# Tuning an antibody Fv against a phage head-tail adapter protein

The starting design is an antibody Fv modelled against a phage head-tail adapter protein, with loops from both VH and VL touching the target.

Target: MRYKLFYLETEVPTGQKDQLGNDIMKKVLSATAYAGRFTEWTAEDVNLYGRDLTSSTRKMLCNRITPKQAKDAVRVKIDGKYYQIKSVKDLGRWRLLILNGYRL

Starting design: VH: QITLKESGPTLVKPTQTLTLTCTVSGFSVTDYQVNWIRQPPGKALEWLGVISKDGLKAYNAAFMSRLTITKDNSKNQVVLTMNNMDPVDTATYYCARTSRRRHGSTLDYWGQGTLVTVSS VL: DIQMTQSPSSLSASVGDRVTITCKASQDLNNYVAWYQQKPGKAPKLLIYDTIRQETGVPDRFSGSGYGTDFTFTISSLQPEDIATYFCQQRHRSITTFGQGTKLEIK

Numbering runs sequentially along each chain, and binder residues carry a VH or VL label. VH Val50, Ser52, Leu56 and Ala58 join VL Ser94 around Leu20, in a target loop. Elsewhere, VH His103 and VL Asn30 hydrogen-bond to target Glu11, while VL Ile52 rests against target Lys86.

All structures and outcomes here are computed, not measured. Each variant is made from and compared with the reference, the best design so far.

## VH S52L/VL S94N

Problem: Both serines touch target Leu20, and VL Ser94 hydrogen-bonds to target Asp18 and Asn22. Which is predicted to bind more strongly, S52L/S94N or the reference?

Solution: The reference, by far. The variant finds no reliable placement. Crowding around Leu20 is plausible, but neither mutation can be singled out.

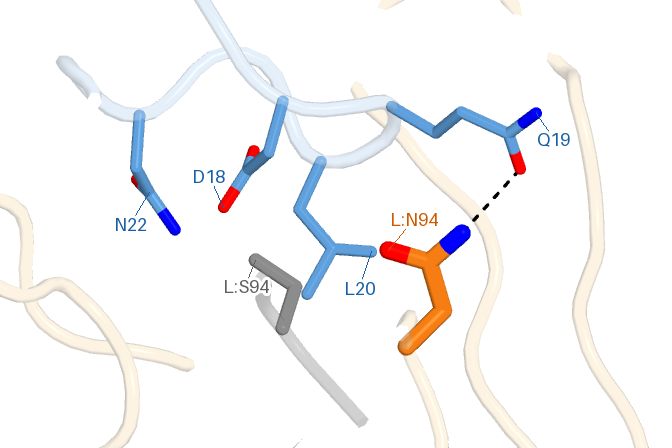
VL S94N, with the old side chain gray, the new one orange, and target Asp18, Gln19, Leu20 and Asn22 blue. Only one of the repeated predictions is pictured each time, with dashes for its possible hydrogen bonds; the text goes by what most predictions agree on, which may be fewer bonds.

## VH V50W/A58N

Problem: VH Val50 and Ala58 touch target Leu20, and the alanine also meets Gln19. Does V50W/A58N send predicted binding up, down or flat?

Solution: Sharply down. The binding geometry becomes uncertain, perhaps because tryptophan takes space that Leu20 needs.

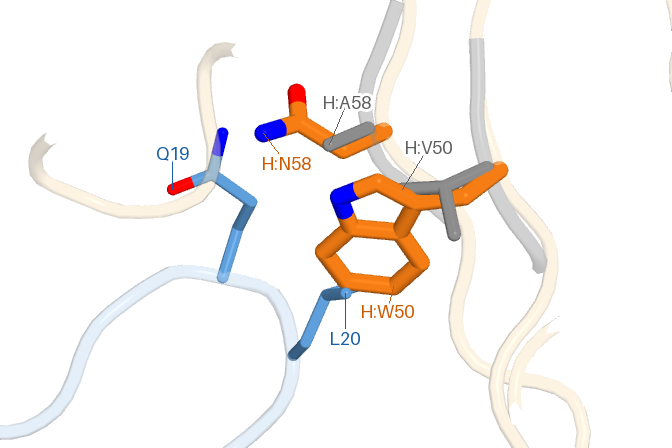
VH V50W/A58N overlaid on the reference pose, beside target Gln19 and Leu20.

## VH S105Y

Problem: VH Ser105 makes no lasting target contact. If built, would S105Y be expected to outbind the reference?

Solution: Most likely, yes, and it becomes the reference. Tyrosine lies against target Asn22, probably spanning a gap that serine cannot. VH Arg100 gains a salt bridge to target Glu11, although VL Ser94 loses some hydrogen bonding.

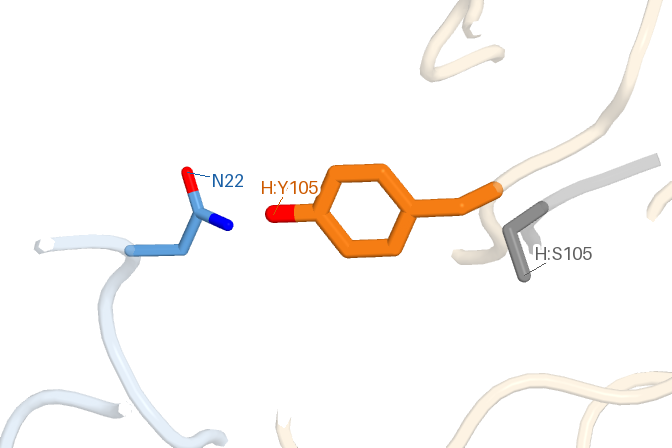
VH S105Y beside target Asn22.

## VH Q33E/VL T51S

Problem: VH Gln33 grazes target Leu20 and Asn22, while VL Thr51 has no consistent partner. Which has stronger predicted binding, Q33E/T51S or the reference?

Solution: The variant appears stronger, and both mutations carry forward. VH Glu33 hydrogen-bonds to target Asn22 and VL Ser51 to target Gln84, though the Glu11 salt bridge disappears. Either new bond could explain the gain.

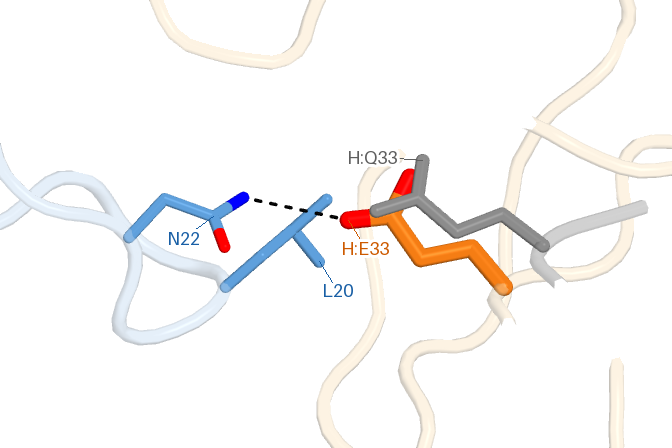
VH Q33E beside target Leu20 and Asn22.

## VH S52Y/L56W

Problem: VH Ser52 and Leu56 both contact target Leu20. Is predicted binding up, down or flat with S52Y/L56W?

Solution: Far down. No dependable complex emerges, and two large rings may overfill the space around Leu20.

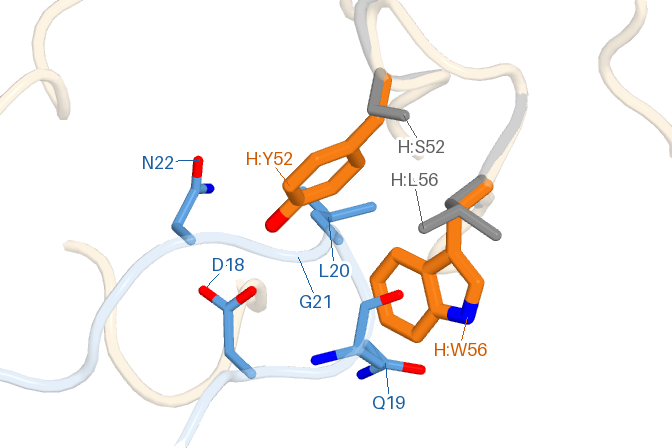
VH S52Y/L56W overlaid on the reference pose, beside target Asp18 through Asn22.

## VL N31L

Problem: VL Asn31 hydrogen-bonds to target Lys27 and touches Val74. Would N31L be expected to beat the reference?

Solution: Probably not; it falls short. Leucine keeps the Val74 contact but cannot accept a hydrogen bond from Lys27, a likely cost. Bonds to target Asn22 and Gln84 also go.

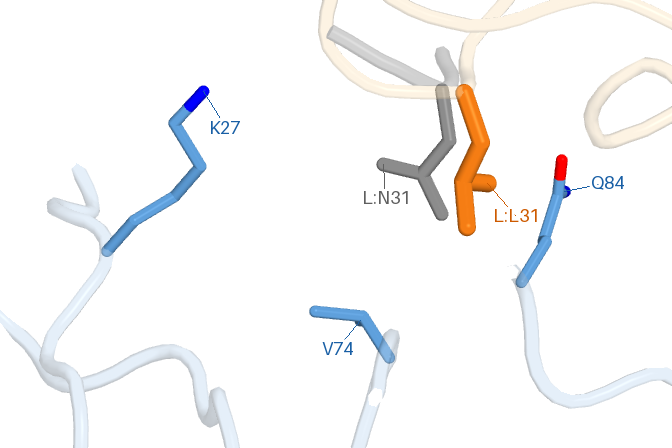
VL N31L beside target Lys27, Val74 and Gln84.

## VL N31F

Problem: N31F replaces the same VL asparagine, next to target Lys27 and Val74. Does the prediction favor variant or reference?

Solution: The reference. Phenylalanine also touches Val74 without bonding to Lys27, suggesting that hydrophobic contact cannot replace the amide here.

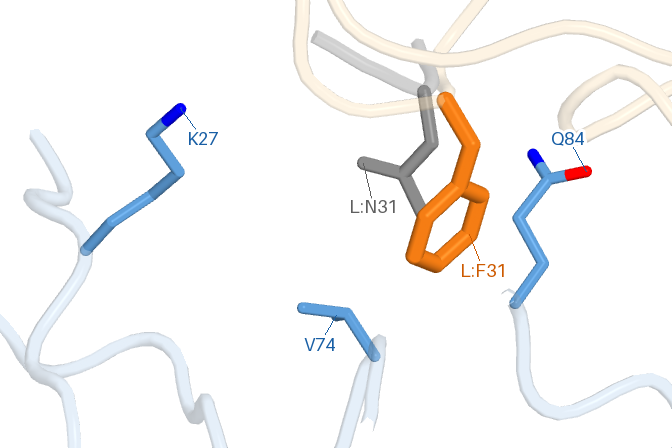
VL N31F beside target Lys27, Val74 and Gln84.

## VH L56Y

Problem: VH Leu56 leans on target Leu20. Up, down or flat: how does L56Y affect predicted binding?

Solution: Flat, so the reference stays. Tyrosine keeps the same contact, suggesting some freedom at this position.

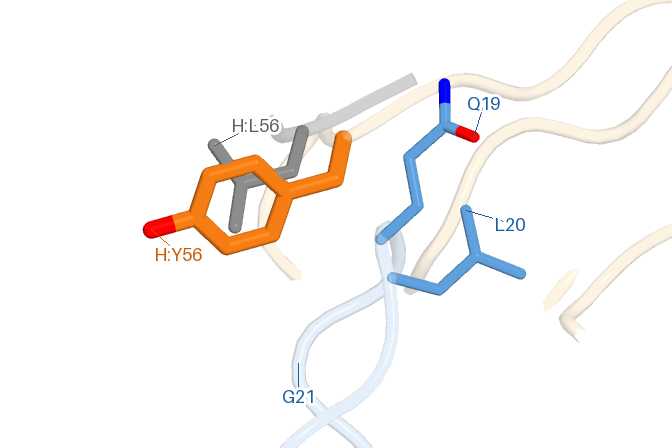
VH L56Y beside target Gln19, Leu20 and Gly21.

## VL I52Y/S94H

Problem: VL Ile52 touches target Gln84, Lys86 and Asn100; VL Ser94 bonds to target Asp18 and touches Leu20. Should we expect I52Y/S94H to outbind the reference?

Solution: Probably not; it ranks lower. Tyrosine bonds to the target's Ile85 backbone and histidine to its Gln19, but they give up Asn100 and Asp18. VL Asn31 and Ser51 also lose bonds, and the gains apparently fail to compensate.

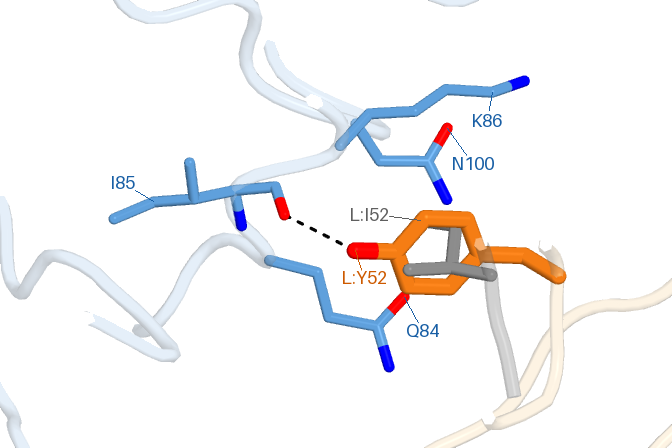
VL I52Y beside target Gln84, Ile85, Lys86 and Asn100.

## VH L56K/T106P

Problem: VH Leu56 touches target Leu20, while VH Thr106 has no persistent target contact. Which is modelled to bind better, L56K/T106P or the reference?

Solution: The variant, which becomes the reference. Lysine still touches Leu20, and VL Ser76 in the framework now meets target Asp52. Proline makes no steady contact but might stiffen its loop. The contacts do not clearly explain the gain.

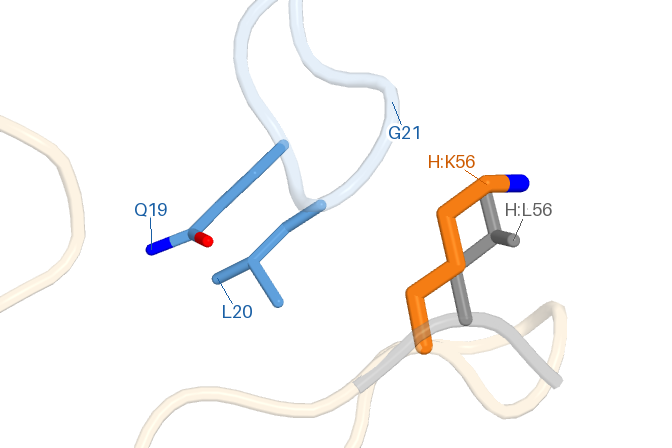
VH L56K beside target Gln19, Leu20 and Gly21.

## VH Y105S/VL S51T

Problem: VH Tyr105 rests on target Asn22, and VL Ser51 bonds to target Gln84. With Y105S/S51T restoring the starting residues, is predicted binding up, down or flat?

Solution: Steeply down. Serine loses Asn22, and threonine only brushes Gln84. This supports the earlier mutations as a pair, without separating them.

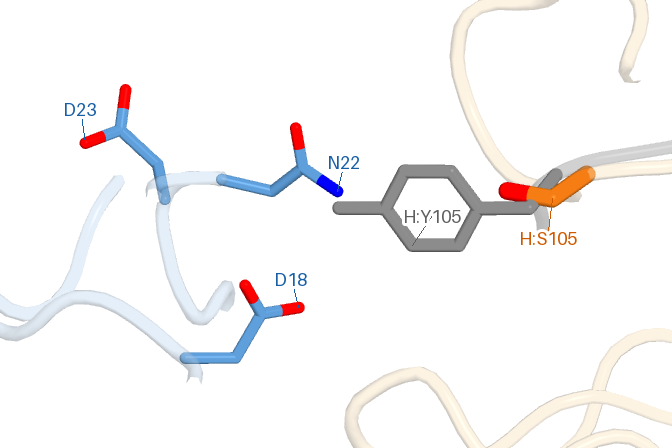
VH Y105S beside target Asp18, Asn22 and Asp23.

## VL N31R/S51K

Problem: VL Asn31 and Ser51 hydrogen-bond to target Lys27 and Gln84, respectively. Would N31R/S51K be predicted to beat the reference?

Solution: Probably not; it falls far short and has no trustworthy pose. Long, positive side chains may crowd this patch or repel Lys27.

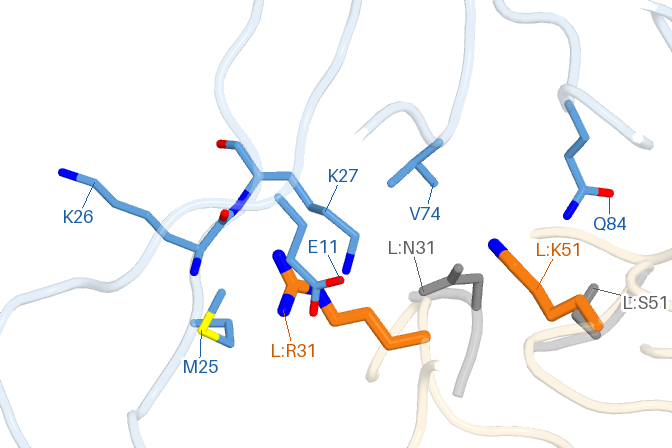
VL N31R/S51K overlaid on the reference pose, near target Lys27, Val74 and Gln84.

## VH S52G/VL N31V

Problem: VH Ser52 touches target Leu20, and VL Asn31 engages target Lys27 and Val74. Which ranks higher in predicted binding, S52G/N31V or the reference?

Solution: The reference, by a wide margin. Glycine scarcely reaches Leu20, and valine keeps only Val74. Both losses may matter, despite new bonds from VL Tyr67 to target Lys27 and Arg75.

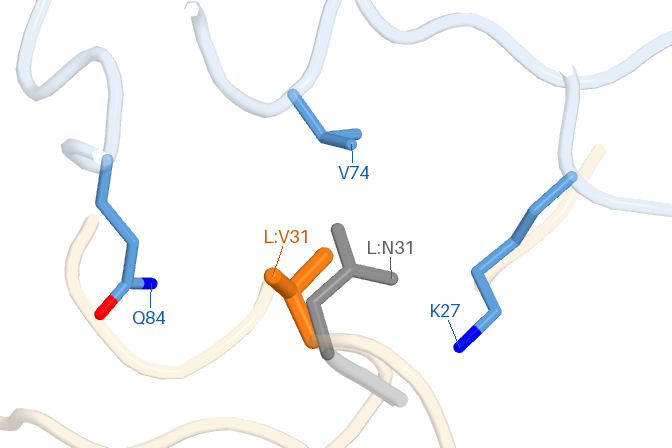
VL N31V beside target Lys27, Val74 and Gln84.

## VH Y105W/VL Y32V

Problem: VH Tyr105 contacts target Asn22, and VL Tyr32 hydrogen-bonds to target Glu11 and Lys27. Does Y105W/Y32V move modelled binding up, down or not at all?

Solution: A long way down. Tryptophan retains Asn22, but valine makes no stable contact. Losing VL Tyr32 seems the likelier cause, though it is not tested alone.

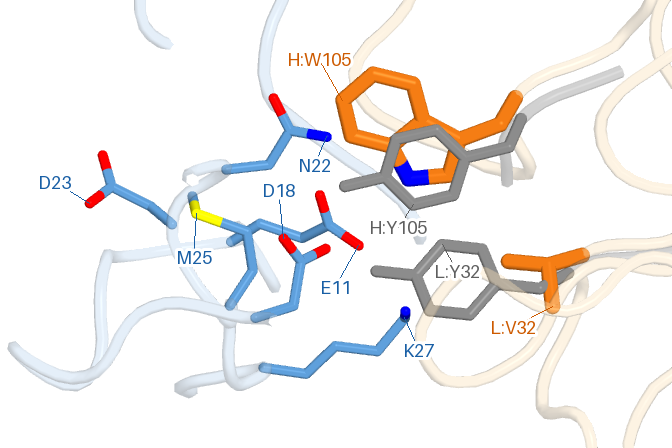
VH Y105W/VL Y32V near target Glu11, Asn22 and Lys27.

## VH Y105H/VL R53Y

Problem: VH Tyr105 touches target Asn22, and VL Arg53 bonds to the target backbone at Ala73 and Ile85. If built, would Y105H/R53Y be expected to bind better?

Solution: Probably not; it trails the reference. Histidine keeps Asn22, but tyrosine bonds only to Ile85. Arginine's several hydrogen-bond donors may bridge the backbone better, although either mutation could contribute.

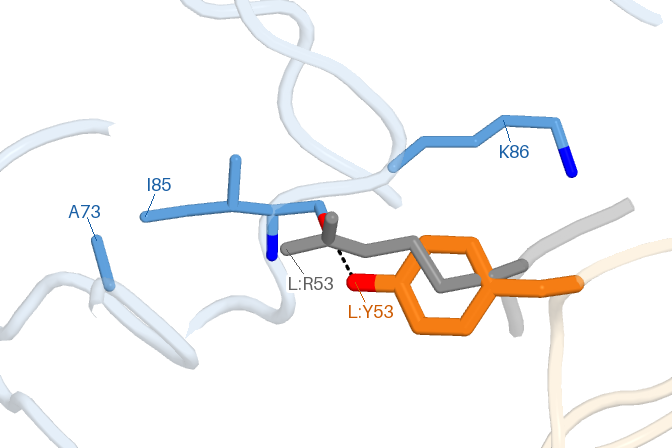
VL R53Y beside target Ala73, Ile85 and Lys86.

## VH S52R/VL S94Y

Problem: Both serines adjoin target Leu20, and VL Ser94 also touches target Gln19. Which is computed to bind more strongly, S52R/S94Y or the reference?

Solution: The reference, by a large margin. The variant cannot be placed with confidence, again suggesting limited room around this target loop.

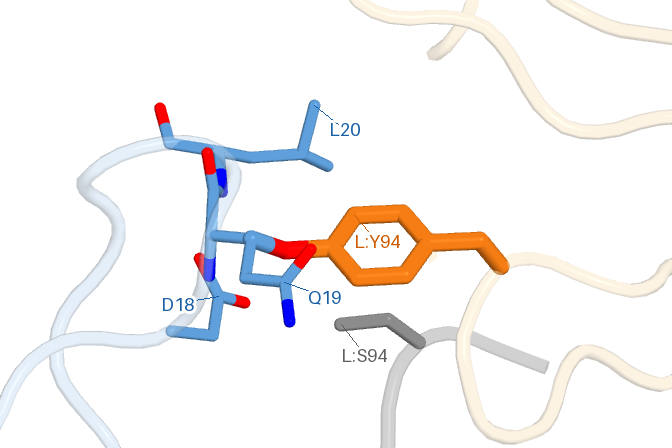
VL S94Y beside target Asp18, Gln19 and Leu20.

## VL I52V

Problem: VL Ile52 sits against target Gln84, Lys86 and Asn100. Is predicted binding up, down or flat with I52V?

Solution: Flat, and the reference stands. Valine keeps Gln84 and Lys86 and adds a backbone bond to the latter, perhaps offsetting the lost Asn100 contact and neighboring hydrogen bonds.

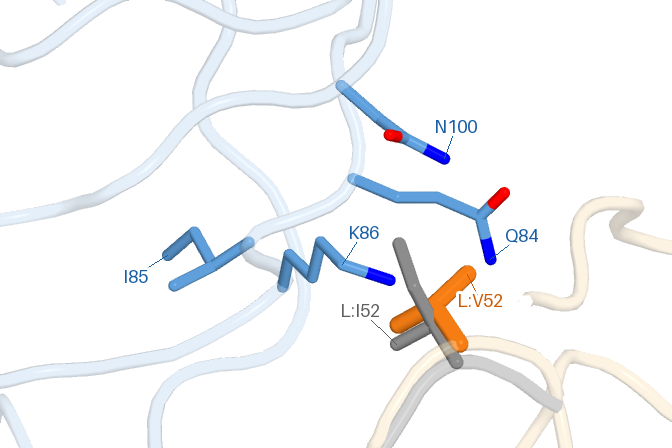
VL I52V beside target Gln84, Ile85, Lys86 and Asn100.

## VH Q33E/L56K/S105Y/T106P with VL T51S

The best design overall carries these five mutations. Its interface is confidently modelled, and its predicted binding is far better than the starting design's.

Final design: VH: QITLKESGPTLVKPTQTLTLTCTVSGFSVTDYEVNWIRQPPGKALEWLGVISKDGKKAYNAAFMSRLTITKDNSKNQVVLTMNNMDPVDTATYYCARTSRRRHGYPLDYWGQGTLVTVSS VL: DIQMTQSPSSLSASVGDRVTITCKASQDLNNYVAWYQQKPGKAPKLLIYDSIRQETGVPDRFSGSGYGTDFTFTISSLQPEDIATYFCQQRHRSITTFGQGTKLEIK

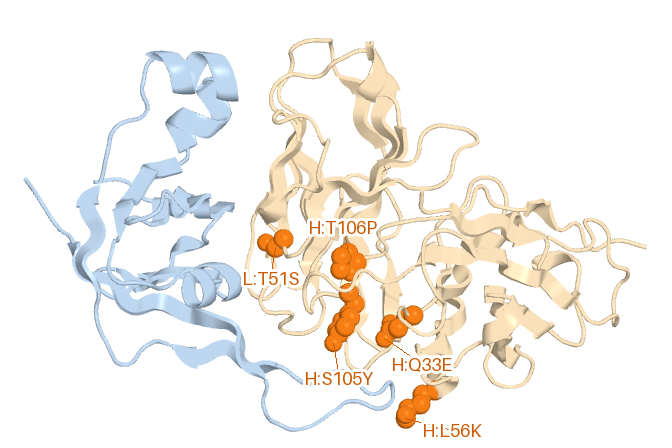
The final complex, with the target pale blue, the binder pale orange and the mutated side chains as orange spheres.

## What this target wants

Around target Leu20, the predictions favor compact residues: VH Val50, VH Ser52 and VL Ser94. VH position 56 is more permissive, accommodating leucine, tyrosine or lysine. Beside target Asn22, they favor a ring at VH 105 and a hydrogen-bond acceptor such as VH Glu33. VH Pro106 accompanies a gain, but its role is unresolved.

Along the target's strands, polar partners are favored: VL Asn31 for Lys27, VL Tyr32 for Glu11 and Lys27, VL Ser51 for Gln84, and VL Arg53 for the backbone. Isoleucine or valine suits VL 52.

The clearest thing to avoid is a hydrophobic residue at VL 31. Paired mutations also argue against enlarging the compact residues around target Leu20, shrinking VH Ser52 or VL Tyr32, and adding positive charges at VL 31 and 51 together.